Q: What is the target, and how does the starting design sit on it?

A: The target is the putative HNH nuclease YajD from Bacillota, possibly just one domain of it, and the binder is a 70-residue minibinder.

Target sequence: MAVKKQCNHAGCKTLIDYRQKYCGKHKAEQTTVKREERKQSEGKYFQFYQSRTWRKASYLYRLNHPVCEDCLEEGLIRKADVVDHEIEIKDDWTKRLDESNFRSLCHAHHNSKTANERQRRKKSTPLS

Starting binder: QLTEEEMERVMEPLVEIFQEFGREFGPDAAEEALEEFIEAFEGSEQYERYERPYHKARREMRRFLRRLRQ

All structures and outcomes here are computed predictions, with no experimental test behind them.

The binder's first helix lies along a target helix and the loops beyond it. Binder F21 and F25 cover a stretch from target R52 to L60, L14 and I17 meet target L63, and V10 and P13 reach the loops. Binder E24 forms a salt bridge with target R55. Every residue we discuss numbered above 50 is the target's, and the rest are the binder's. Each mutant is compared with the reference, the best design so far.

Q: What happens with I17→F and A33→W?

A: Predicted binding is much weaker. In the reference, I17 rests against target Y59, R62 and L63, while A33, on the second helix, grazes L60 and L63. The mutant has no reliable pose. Two bulky rings may crowd this surface, but their effects cannot be separated.

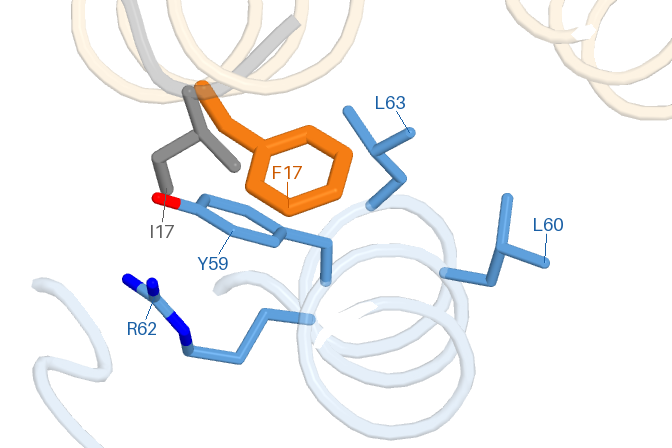
I17→F overlaid on the reference pose near target Y59, L60, R62 and L63, with the old side chain gray, the new one orange and target residues blue. Dashes in these pictures mark polar contacts in a single prediction; the text follows the consensus of the predictions, so the two can differ.

Q: And Q1→N with F25→L?

A: These are expected to reduce affinity sharply. Q1, at the chain's tip, makes no lasting contact, whereas F25 lies against target R52, R55 and K56. A flat ring suits the long carbon stems of arginine and lysine, so its loss is the likelier cause, though the mutant's placement is too uncertain to tell.

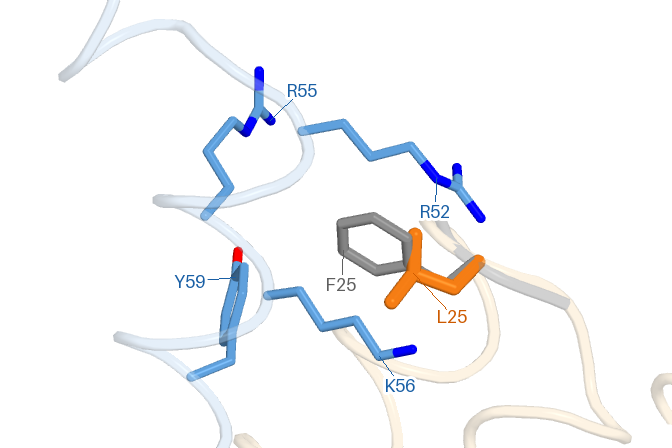
F25→L overlaid on the reference pose beside target R52, R55, K56 and Y59.

Q: What does E20→Y do?

A: The modelled interaction gets weaker. Glutamate sits against target Y59, but tyrosine only brushes it. The mutation also removes a negative charge facing a positively charged surface, which may add to the cost.

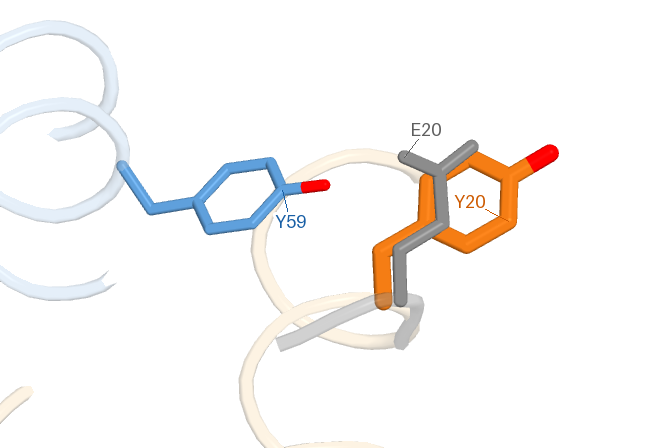
E20→Y beside target Y59.

Q: How does L14→E fare?

A: It is far inferior by the score. Glutamate touches target L63 and P66 as leucine does, but binder V10 loses V67. Placing a charge against two nonpolar residues probably costs it water without supplying a partner.

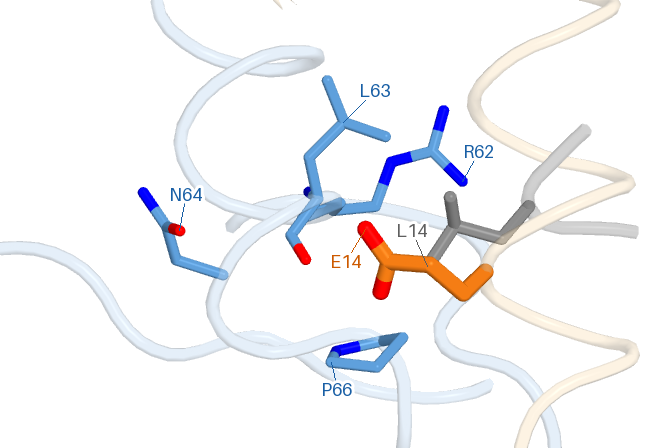
L14→E with target R62, L63, N64 and P66.

Q: What about F21→V with E24→P?

A: The pair is predicted to weaken binding. F21 spans target K56, Y59 and L60, while valine reaches only Y59. Proline gives up the R55 salt bridge and may distort the helix. New contacts, including a salt bridge from binder E32 to K56, apparently do not compensate.

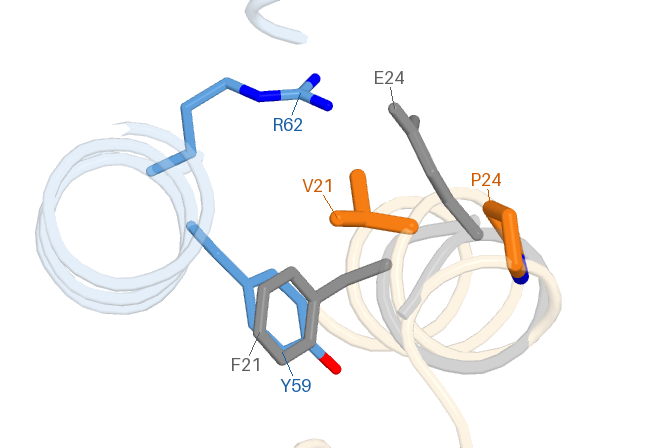
F21→V and E24→P near target Y59 and R62, with the old binder overlaid on the new pose.

Q: And E6→Q with I17→A?

A: Predicted binding is weaker. Either residue at position 6 just skims target I77. Alanine at 17 loses L63 and hardly reaches Y59 and R62, so the missing nonpolar bulk is the more plausible explanation.

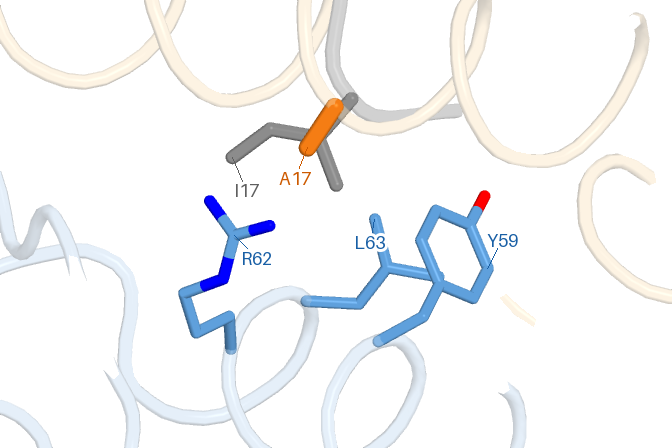
I17→A with target Y59, R62 and L63.

Q: What comes of L14→W?

A: It is expected to reduce affinity. Tryptophan keeps target L63 and P66 and adds a hydrogen bond to the L63 backbone, but binder V10 loses V67. The large ring may displace its neighbours, so an extra hydrogen bond need not mean a better fit.

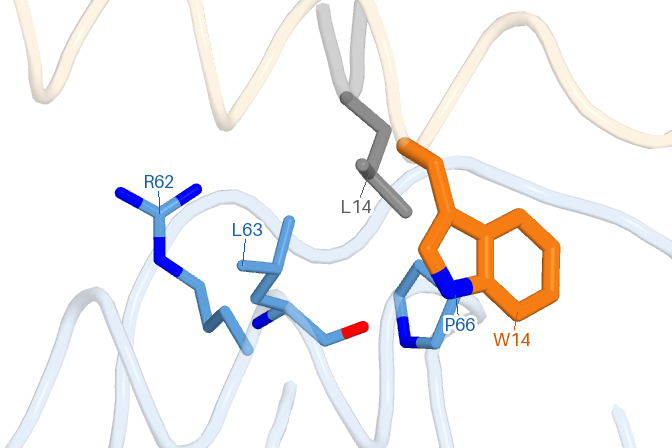
L14→W with target R62, L63 and P66.

Q: How about L14→F with I17→M?

A: The modelled interaction gets much weaker. Both original residues bear on target L63, and with both replaced no dependable pose emerges. The new side chains are still nonpolar, which suggests that shape matters too.

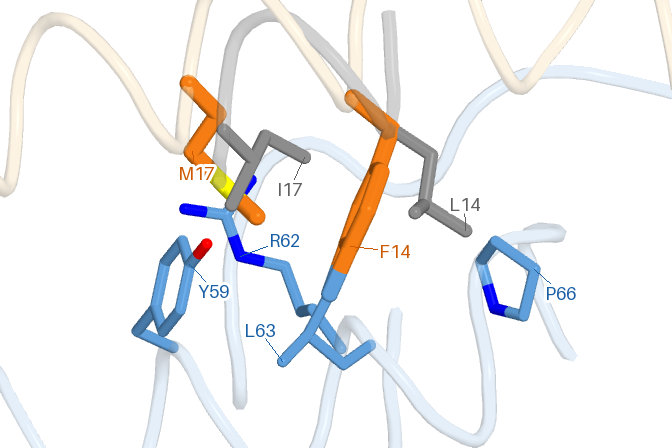
I17→M and L14→F with target Y59, R62, L63 and P66.

Q: What does E24→Q do?

A: It is predicted to strengthen binding. The salt bridge to target R55 becomes a hydrogen bond, and glutamine also settles against Y59, although binder I17 loses that tyrosine. A long polar side chain serving both R55 and Y59 may explain the gain. This mutant becomes the reference.

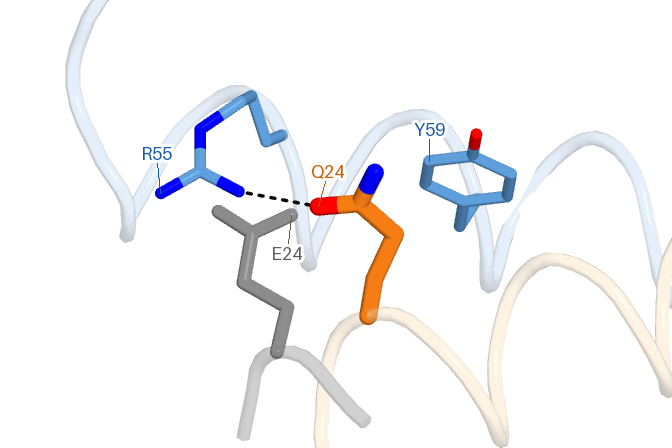
E24→Q with target R55 and Y59.

Q: And F21→W on that background?

A: Predicted binding is far weaker. Phenylalanine fits among target K56, Y59 and L60, but with tryptophan the binder cannot be placed with confidence. The double ring may be too large for the space.

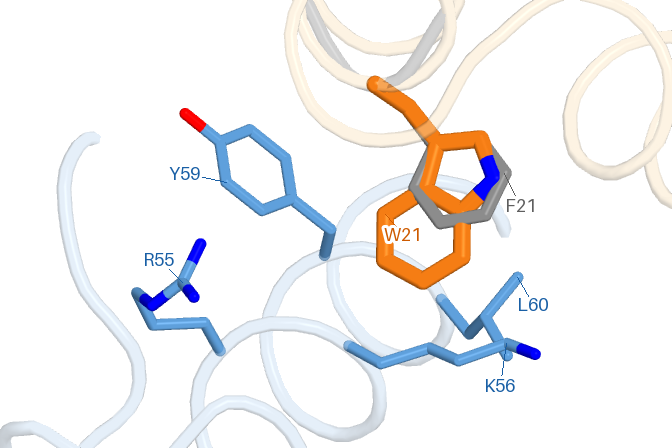
F21→W overlaid on the reference pose near target R55, K56, Y59 and L60.

Q: What about E6→Q together with Q24→E?

A: This mutant is superior by the score. Restored E24 makes a salt bridge with target R55 and a hydrogen bond to Y59, where glutamine had a hydrogen bond to R55 and leaned on Y59. Position 6 touches I77 before and after.

The sequence now differs from the start only by E6→Q, so that mutation accounts for the predicted gain over the start. The contacts do not say why, though a neutral amide may suit nonpolar I77 better than a charge. This is the new reference.

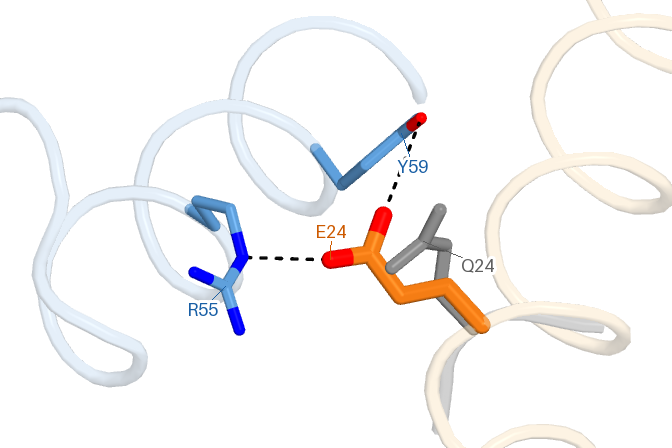
Q24→E with target R55 and Y59.

Q: What happens with E20→D and F25→K?

A: They are expected to reduce affinity. In this reference, E20 lies on target Y59 and forms salt bridges with R62 and K79, while F25 covers R52, R55, K56 and Y59. Neither replacement holds a contact. Aspartate may be too short, and lysine brings positive charge to a positive patch. Contacts shift elsewhere too: binder F37 gains L63 and N64, while E16 loses its salt bridge to K79.

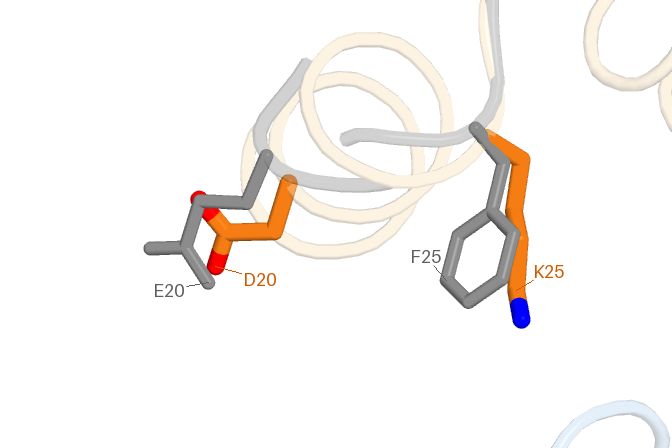
F25→K and E20→D, with the old binder overlaid on the new pose and no target residue close enough to draw.

Q: And L14→F with F25→Q?

A: The pair is predicted to weaken binding greatly. Phenylalanine at 14 retains target L63 and P66, but glutamine at 25 keeps none of the ring's contacts, and binder F21 loses K56. That points toward position 25, without clearing position 14.

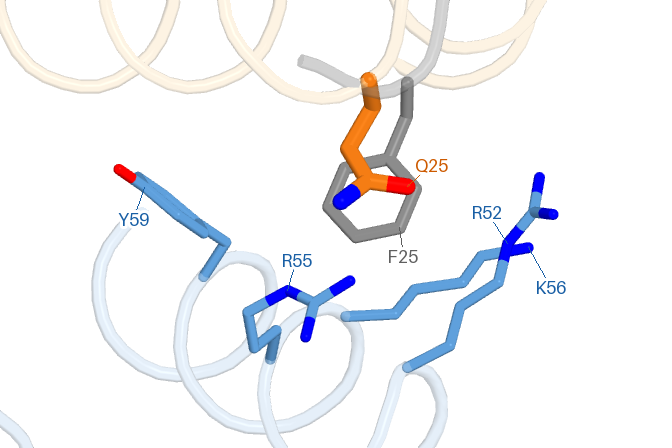
F25→Q with target R52, R55, K56 and Y59.

Q: How do R9→I and I17→L fare?

A: They are far inferior by the score. R9 reaches target I77, and the shorter isoleucine does not. Leucine at 17 keeps R62 and L63 but trades P66 and K79 for Y59. Binder V10, P13 and E16 also lose loop contacts, and although L2 picks up I77, the hold on the loops seems looser.

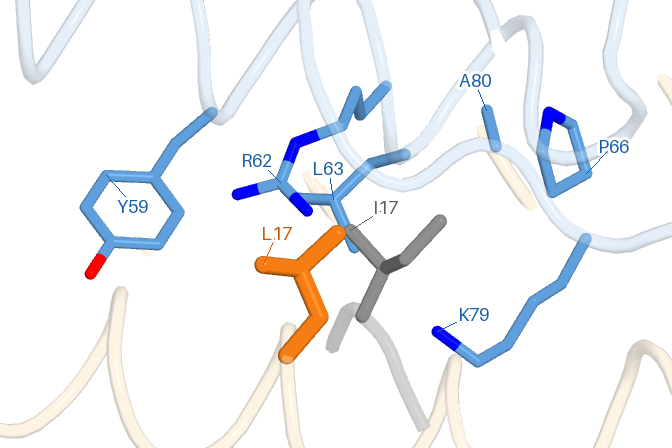
I17→L with target Y59, R62, L63, P66, K79 and A80.

Q: What if I17→L comes with L14→I?

A: The modelled interaction gets far weaker. Isoleucine at 14 keeps target P66 but loses L63, and leucine at 17 again turns from P66 and K79 toward Y59. Binder R9 and V10 both let go of I77. The composition is unchanged, so where each side chain branches appears to matter.

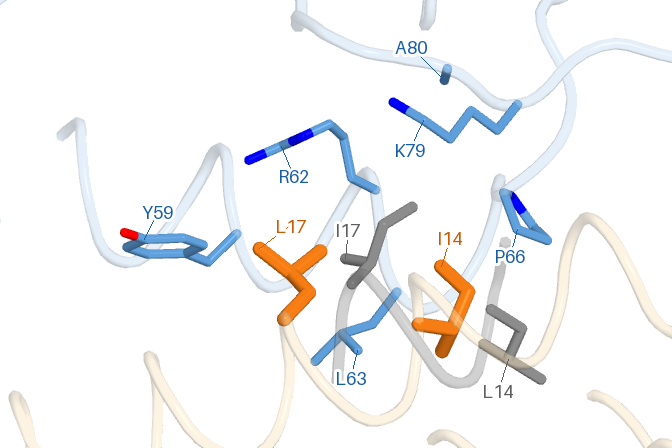
I17→L and L14→I with target Y59, R62, L63, P66, K79 and A80.

Q: What about L14→V with F21→V?

A: Predicted binding is much weaker. Valine at 14 loses target L63, and valine at 21 loses K56 and L60, leaving each with one partner. The salt bridges from binder E16 and E24 vanish too. Both valines are probably too short, despite new contacts from binder E32 and E36.

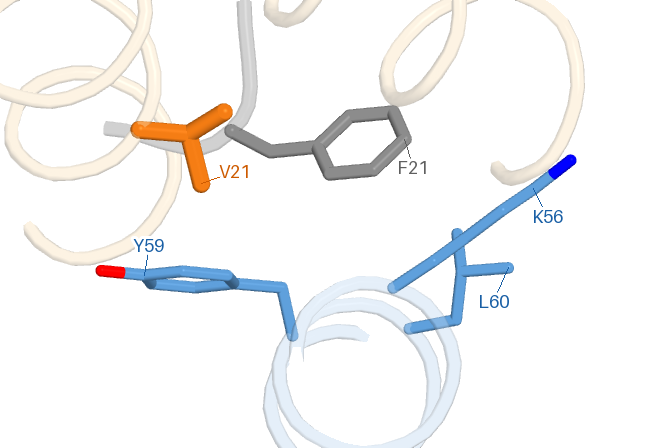
F21→V with target K56, Y59 and L60.

Q: And P13→A with A40→S?

A: Together they are expected to enhance affinity. Alanine touches target P66 and K79 just as proline does, and position 40, on the second helix, has no stable contact either way. The contacts leave the gain unexplained. Alanine may steady the first helix by restoring a backbone hydrogen bond that proline cannot donate, but neither mutation appears alone. Both are kept.

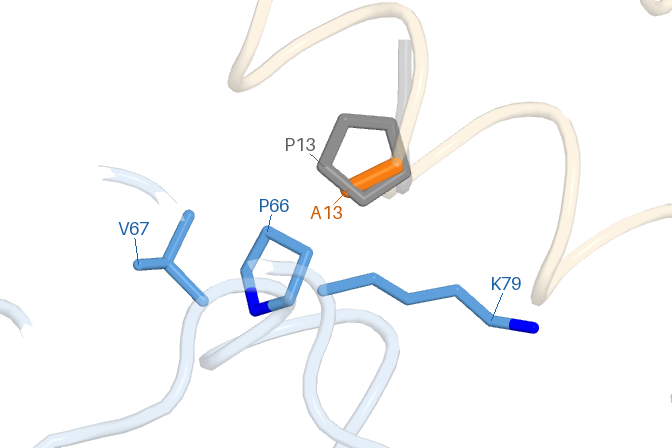
P13→A with target P66, V67 and K79.

Q: Which design is best overall?

A: That last mutant, which differs from the start by E6→Q, P13→A and A40→S. Its predicted binding is much stronger than the start's, and its interface is modelled with confidence.

Final binder: QLTEEQMERVMEALVEIFQEFGREFGPDAAEEALEEFIESFEGSEQYERYERPYHKARREMRRFLRRLRQ

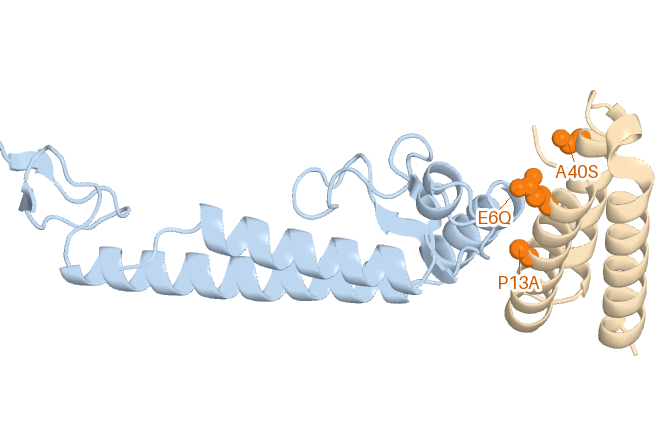
The final complex, with the target pale blue, the binder pale orange and side chains that differ from the start as orange spheres.

Q: So what does this target want from a binder?

A: The predictions favor a helix with a closely fitted nonpolar stripe: leucine at 14 on target L63 and P66, isoleucine at 17 on R62, L63, P66 and K79, phenylalanine at 21 on Y59, L60 and L63, and phenylalanine at 25 on R52, R55, K56 and Y59. Every mutant altering these positions scores lower, though 17 and 25 only change alongside other mutations.

Beside that stripe, they favor long polar side chains facing the target's positive charges: E16 toward K79, E20 toward R62 and K79, and glutamate or glutamine at 24 toward R55 and Y59. At the loops, the best design has neutral Q6 on I77, R9 hydrogen-bonded to the I77 backbone, V10 on V67 and I77, and a small alanine at 13.

They argue against charge at 14, tryptophan at 14 or 21, and tyrosine at 20. More tentatively, avoid shrinking the stripe's side chains, shortening E20, making 25 polar, or treating leucine and isoleucine as interchangeable.